# Designing a minibinder against a universal stress protein

The target was a universal stress protein family protein from Hyphomicrobiales.

Target sequence: MAIKDVVCILDIETDLTTATVQIASELASQMDAHLTGVAPLIEPVVPALMVQPVPDQFITDARNRAKEKAESAIERFSDYAKVNGLPFETRILDIMPGGLDTLLNHARMCDLIVIGQDHPDRPEPLRVDLIEAALFDSGRPIMIVPYVGVEAFSAKKIMVAWDGSKTAAHAVYAAMSILEKAEEVEVVMVDAEKLHLPGDPGADLAVYLSRHGVNVSVQKIASTEEGVSDALIKYVEANGNDLVVMGGYGHSRVREFVLGGATRGMLESMPIPCLMAH

Starting binder sequence: SRTEKFIEKIIKIMKKKAAEQKDKKIAEYLLKQFIKQVKELVKKYGGNPKKLRLELYALYKFFEFLVDKLN

The predicted pose of the binder on its target:
């Protein structure tokens, strides 16, 4: 699948150019893709009941601060894209009237959505909702960018975290143009014997990838006491992968809640960008 | 529930912000009003979790602004 339209969901709660913008811009440049920066605007809600009335000027000022944050995010995105010579568009979307559906109605007109990881030490409670809305409801793959440790887009030694699921297959299909440009691709299966897949489960995927000209190998590893995502993260750290391709929530959320699913663990702790599909 | 965790997170953030303020009486008043308004939104939107979380976020941003203005 060719990547010709990239949407970057901007972080409006920071004053800095984020790695998310850098990764989205570099990916779009490498794919000769159109880039759109989208700033979600969330206007503050006026409290219905207070002992003292809220002065109108405070309401106006709070709304203006929200607009200024969205505009500043757009400005930082635009400046970065201009410096790198990229054609781009920008959008500020007020999502209070239509909810996250307003964002998704715009964002699904793309091949890839780029979004920043939830930061454990910076309070941004809506980030998880944005990530999940993009993953479940956009109809498009997402690339999630770590909040720390990544400064440039690189996809030379790609891990495909393979469990034979429908969502993993979708992620591989969506990532094909990136996989085809990689120097090597490792198909990594955690606890492969427990997946109850027919035949030699990594081999069929490796053959498929080889027909696309991908330099591919299969690695079978054991989970740790901390689970599947811990094993994947430790593998990445030991082997120097620079991108993970995986399915997002391929099993029921009840099963993932009980079993400590790989998707949740990666969303919390991933050290490199992760391309997910649902 | 995802909504319960979301509510816990915004209350925790607001408690921390209120505790950082020099004017303890006004900060405590704003925190009490925030929690009261959270309860009202739960009553109003409890049947629609995604809508509720968005409304809670927008409420949180207003009270964050008010508390930040105390500095």

All structures and binding effects described here were computed, not measured.

## Round 1

The first edit changed binder alanine 58 to glycine. In helix 3, the alanine had touched target Pro44, Val45 and Met96, with a backbone hydrogen bond to Val45. The variant's predicted binding was stronger than the starting design's, and it became the current lead.

Gly58 kept only the hydrogen bond, while binder Leu59 reached target Pro47 and binder Lys50 lost its salt bridge to target Asp137. Removing the methyl group may have let the helix settle against the target loop.

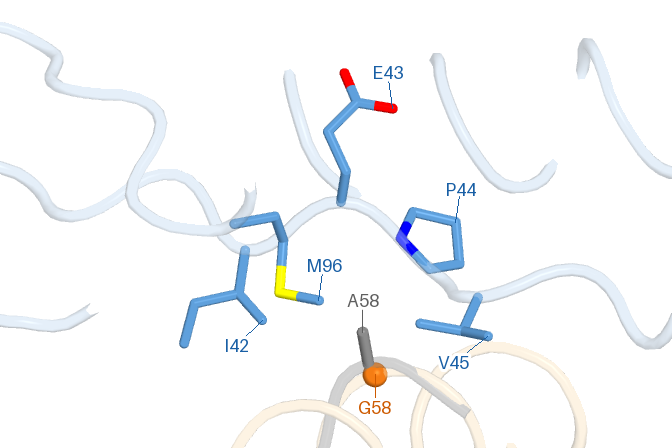
Alanine 58 (gray) to glycine (orange), with target residues including Pro44, Val45 and Met96 in blue. The close-ups each come from a single predicted structure, whose polar contacts are dashed; the text goes by what most predictions agree on, which may be fewer bonds.

## Round 2

Binder arginine 2, which formed salt bridges from helix 1 to target Asp129 and Glu132, was changed to histidine. In the predictions, this form performed on a par with the current lead and was set aside.

His2 touched target Val128 and hydrogen-bonded to Asp129, perhaps offsetting the lost charge pairs.

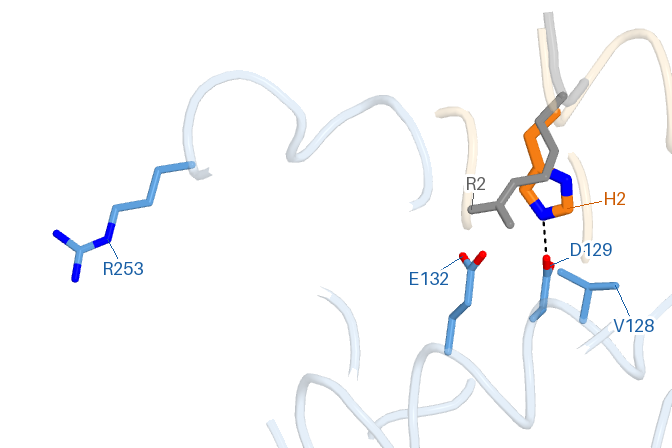
Arginine 2 to histidine, beside target Val128, Asp129 and Glu132.

## Round 3

Two helix 3 edits came together: phenylalanine 62 to tyrosine and lysine 69 to tyrosine. Binder Phe62 had nestled among target Pro44, Val45, Pro47, Val54, Ile59 and Ala62, while the lysine touched target Phe58. The pair was expected to leave affinity intact, and the current lead stood.

Tyr62 gained target Val46 but lost Val45, Val54 and Ile59, and binder Tyr69 still met target Phe58. An aromatic ring at position 62 probably preserved enough hydrophobic contact.

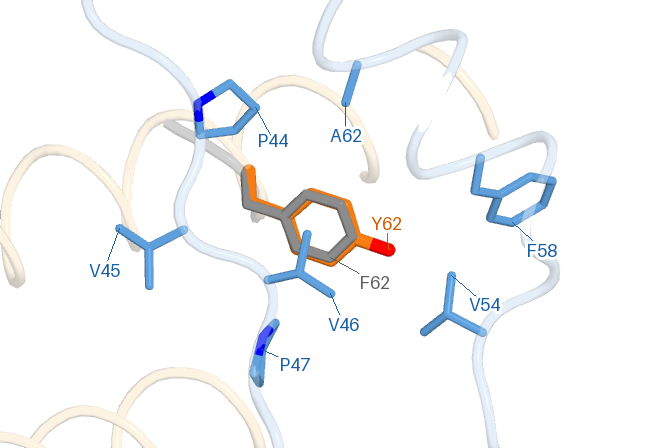
Phenylalanine 62 to tyrosine, among target Pro44, Val46, Pro47 and Ala62.

## Round 4

This round changed binder lysine 9 to glutamine and glutamine 33 to glutamate. In helix 1, Lys9 had paired with target Asp118 and touched Pro123; in helix 2, Gln33 had rested on target Met50. The predicted effect on binding was positive, and both edits entered the current lead.

Gln9 moved to target Pro125, and Glu33 stayed on target Met50. Binder Tyr29 and Gln37 gained hydrogen bonds to the target backbone at Gln52 and Leu49. Helix 2 may have seated better, though neither edit could be credited alone.

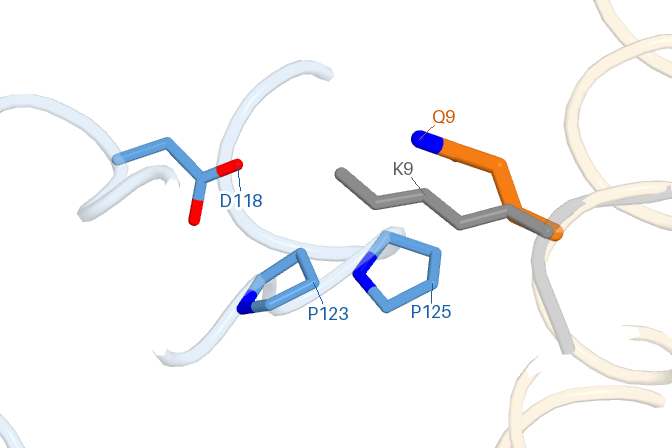
Lysine 9 to glutamine, near target Asp118, Pro123 and Pro125.

## Round 5

Binder asparagine 48, a loop residue without lasting target contact, was changed to aspartate. The computed comparison with the current lead was a tie, and the edit was dropped.

Asp48 also stayed clear of the target, which probably explained why its charge mattered little.

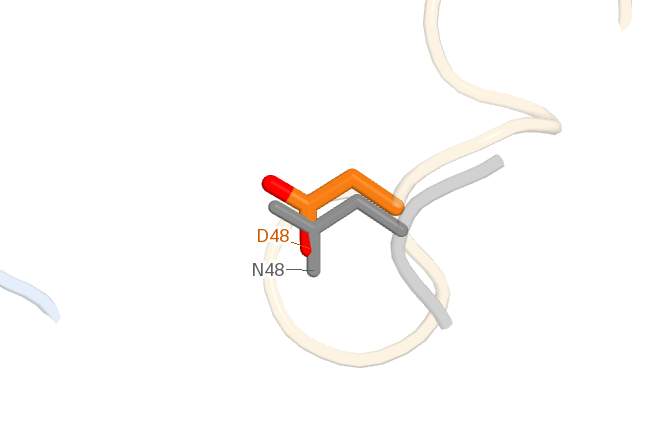
Asparagine 48 to aspartate, with no target residue near enough to draw.

## Round 6

The binder edits were phenylalanine 6 to isoleucine and phenylalanine 62 to valine. Phe6, in helix 1, had lain against target Pro125, while Phe62 filled the hydrophobic patch formed by target residues 44–47, Val54, Ile59 and Ala62. Placed in the current lead, the pair shifted predicted binding sharply for the worse and was discarded.

Ile6 still met target Pro125, but Val62 reached only target Pro44, Val45 and Pro47. Valine was probably too short to span the patch, although either edit could have contributed.

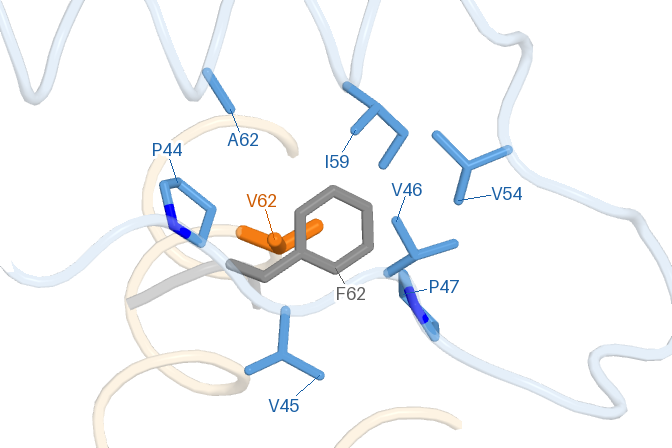
Phenylalanine 62 to valine, with target Pro44, Pro47, Val54, Ile59 and Ala62.

## Round 7

Binder phenylalanine 65 was changed to asparagine. From helix 3, its ring had covered Phe58, Asp61, Ala62 and Arg65 on a target helix. This variant's modelled binding was weaker than that of the current lead, which was retained.

Asn65 touched only target Ala62, and binder Glu64 lost its salt bridge to target Arg65. A small polar amide presumably could not bury the surface the ring had covered.

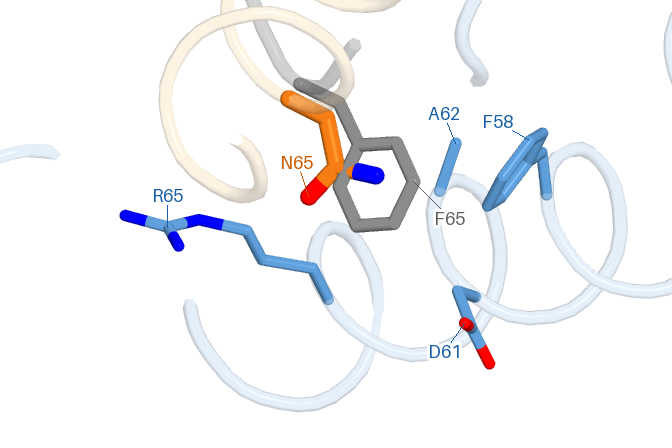
Phenylalanine 65 to asparagine, facing target Phe58, Asp61, Ala62 and Arg65.

## Round 8

Next came binder glutamine 9 to valine and phenylalanine 65 to leucine. The glutamine had touched target Pro125, and the ring had stretched from target Phe58 to Arg65. This form was predicted to perform worse than the current lead and was not kept.

Val9 remained on target Pro125, whereas Leu65 held target Asp61 and Ala62 but lost Phe58 and Arg65. Hydrophobicity without the ring's reach seemed insufficient, though the valine may have shared the blame.

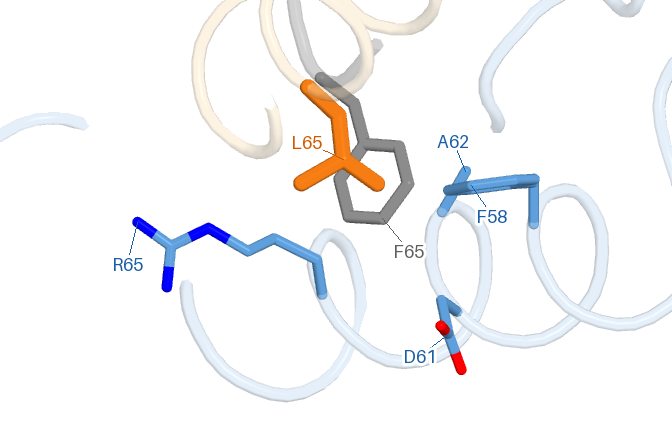
Phenylalanine 65 to leucine, beside target Phe58, Asp61, Ala62 and Arg65.

## Round 9

In binder helix 3, phenylalanine 63 went to valine and leucine 66 to phenylalanine. The former had touched target Pro47 and Met50, the latter target Val54 and Phe58. The edits were expected to lower affinity, so the current lead remained.

Val63 made no lasting contact, while Phe66 kept the leucine's partners. Binder Tyr29 and Gln37 also lost their hydrogen bonds to the target backbone. Losing the ring at 63 plausibly loosened the hold on the target loop, but extra bulk at 66 could not be excluded as a cause.

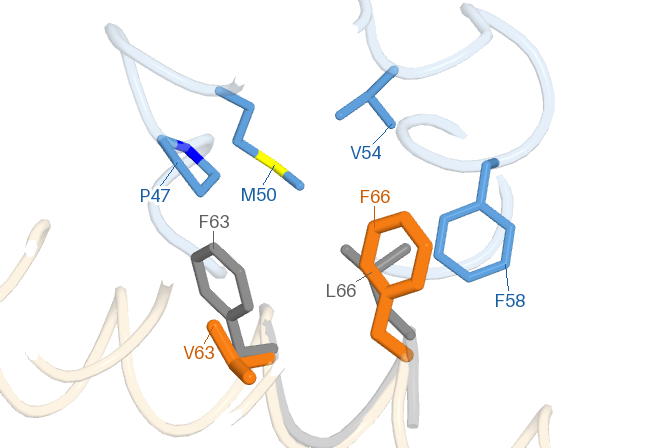
Phenylalanine 63 to valine and leucine 66 to phenylalanine, with target Pro47, Met50, Val54 and Phe58.

## Round 10

Binder glutamate 55, which only grazed target Val45 and Met96 from helix 3, was changed to arginine. The computed effect on binding was neutral, and glutamate stayed.

Arg55 leaned on target Val45. Neither side chain had a charged target partner, which likely made the reversal harmless.

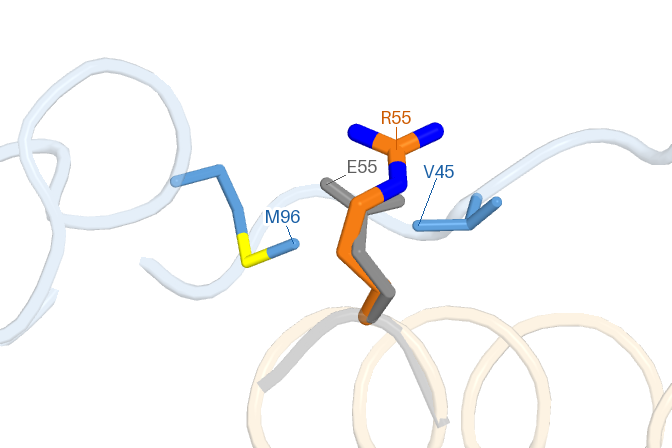
Glutamate 55 to arginine, near target Val45 and Met96.

## Round 11

The helix 3 edits were arginine 53 to methionine and glutamate 64 to arginine. Binder Arg53 had formed a salt bridge with target Asp129, and binder Glu64 with target Arg65, despite the target's like-charged Glu13 nearby. In predicted binding, the advantage went to the current lead by a wide margin.

Met53 touched target Asp129 without pairing charges, and Arg64 found no steady partner. Losing the salt bridges probably drove the decline, though their shares could not be separated.

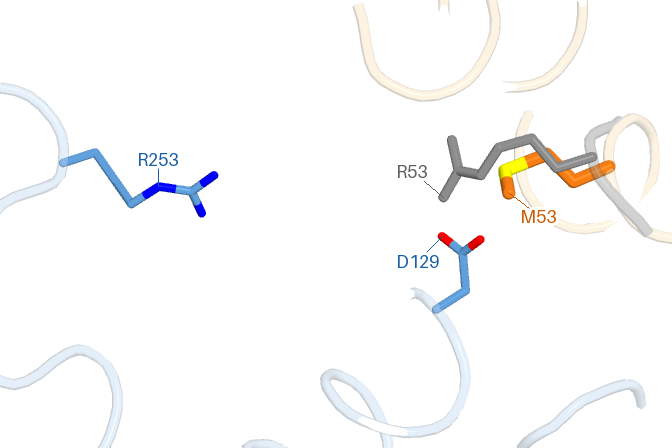
Arginine 53 to methionine, with target Asp129 and Arg253.

## Round 12

Binder glutamate 55 went to glycine and phenylalanine 65 to aspartate. The glutamate had brushed target Val45 and Met96; the ring had covered target Phe58, Asp61, Ala62 and Arg65. Together the edits caused a large unfavorable shift in modelled binding and were rejected.

Gly55 only skimmed target Val45. Asp65 lost target Phe58 and Asp61, and took over binder Glu64's salt bridge to target Arg65. Lost hydrophobic burial was a likely cause, and glycine may also have destabilized the helix.

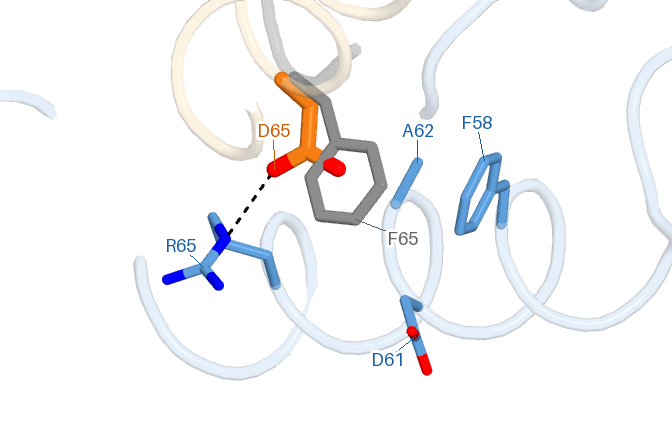
Phenylalanine 65 to aspartate, opposite target Phe58, Asp61, Ala62 and Arg65.

## Round 13

Binder phenylalanine 6 to isoleucine was now tried alone, replacing the ring on target Pro125. The variant's predicted binding was weaker than the current lead's, so Phe6 stayed.

Ile6 made only glancing contact with target Pro125 and Asp129, suggesting that a flat ring suited the proline better. The drop was smaller than in round 6, implying that binder Val62 had added its own penalty there.

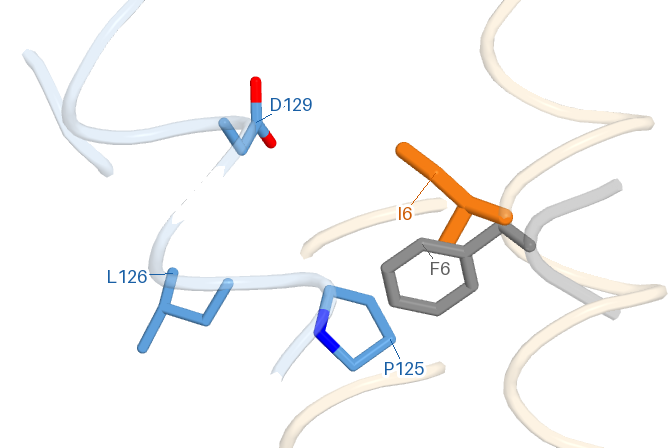
Phenylalanine 6 to isoleucine, near target Pro125, Leu126 and Asp129.

## Round 14

Binder isoleucine 13, another helix 1 residue on target Pro125, was changed to methionine. This form performed better in the predictions and became the current lead.

Met13 kept the same partner, while binder Leu70 replaced Leu66 against target Phe58. A flexible, unbranched chain may have fitted the proline more comfortably, but the contacts did not clearly explain the gain.

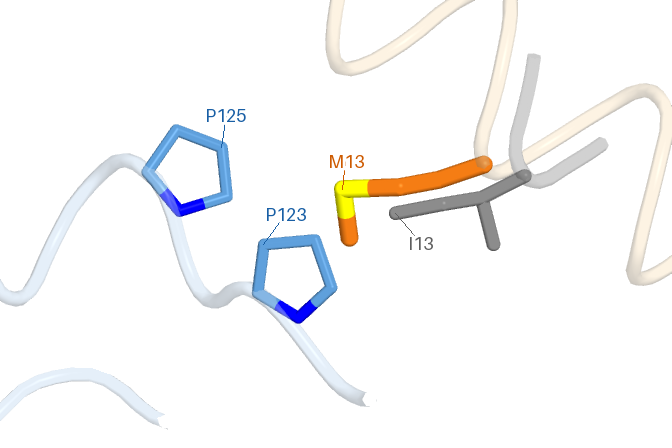
Isoleucine 13 to methionine, beside target Pro123 and Pro125.

## Round 15

Binder arginine 2, still paired with target Asp129 and Glu132, was changed to tyrosine. The edit was expected to leave affinity about the same and was not adopted.

Tyr2 lay against target Val128 and hydrogen-bonded to Asp129. As with histidine, these contacts apparently compensated for the salt bridges.

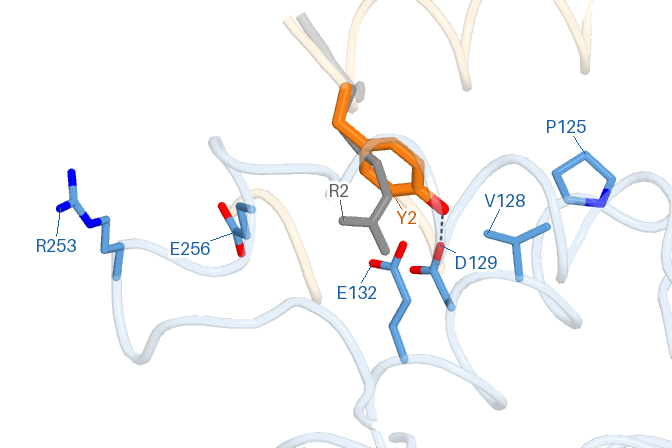
Arginine 2 to tyrosine, with target Val128, Asp129 and Glu132.

## What the target wanted

The best design came from round 14 and was predicted to bind far better than the start. It carried alanine 58 to glycine, lysine 9 to glutamine, glutamine 33 to glutamate and isoleucine 13 to methionine.

Final binder sequence: SRTEKFIEQIIKMMKKKAAEQKDKKIAEYLLKEFIKQVKELVKKYGGNPKKLRLELYGLYKFFEFLVDKLN

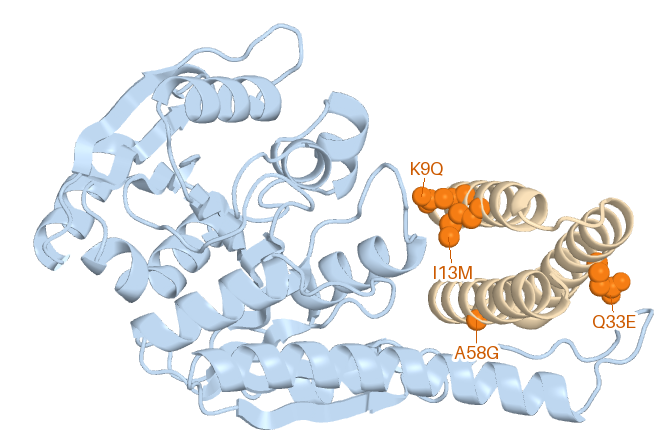
The final complex, with the target pale blue, the binder pale orange and side chains that differ from the start as orange spheres.

The predictions favored an aromatic face on binder helix 3: rings at 62 and probably 63 against the target loop around Pro47, and Phe65 against the target helix. They preferred glycine to alanine at 58, where the backbones met, and supported keeping binder Arg53 and Glu64 opposite target Asp129 and Arg65. Around target Pro125 they favored binder Phe6 and Met13, while Gln9 and Glu33 were favored as a pair.

Binder positions 2, 48 and 55 tolerated the replacements tried. The changes to avoid, by these predictions, were trading interface rings for smaller aliphatic or polar side chains and removing the complementary charges at 53 and 64 together.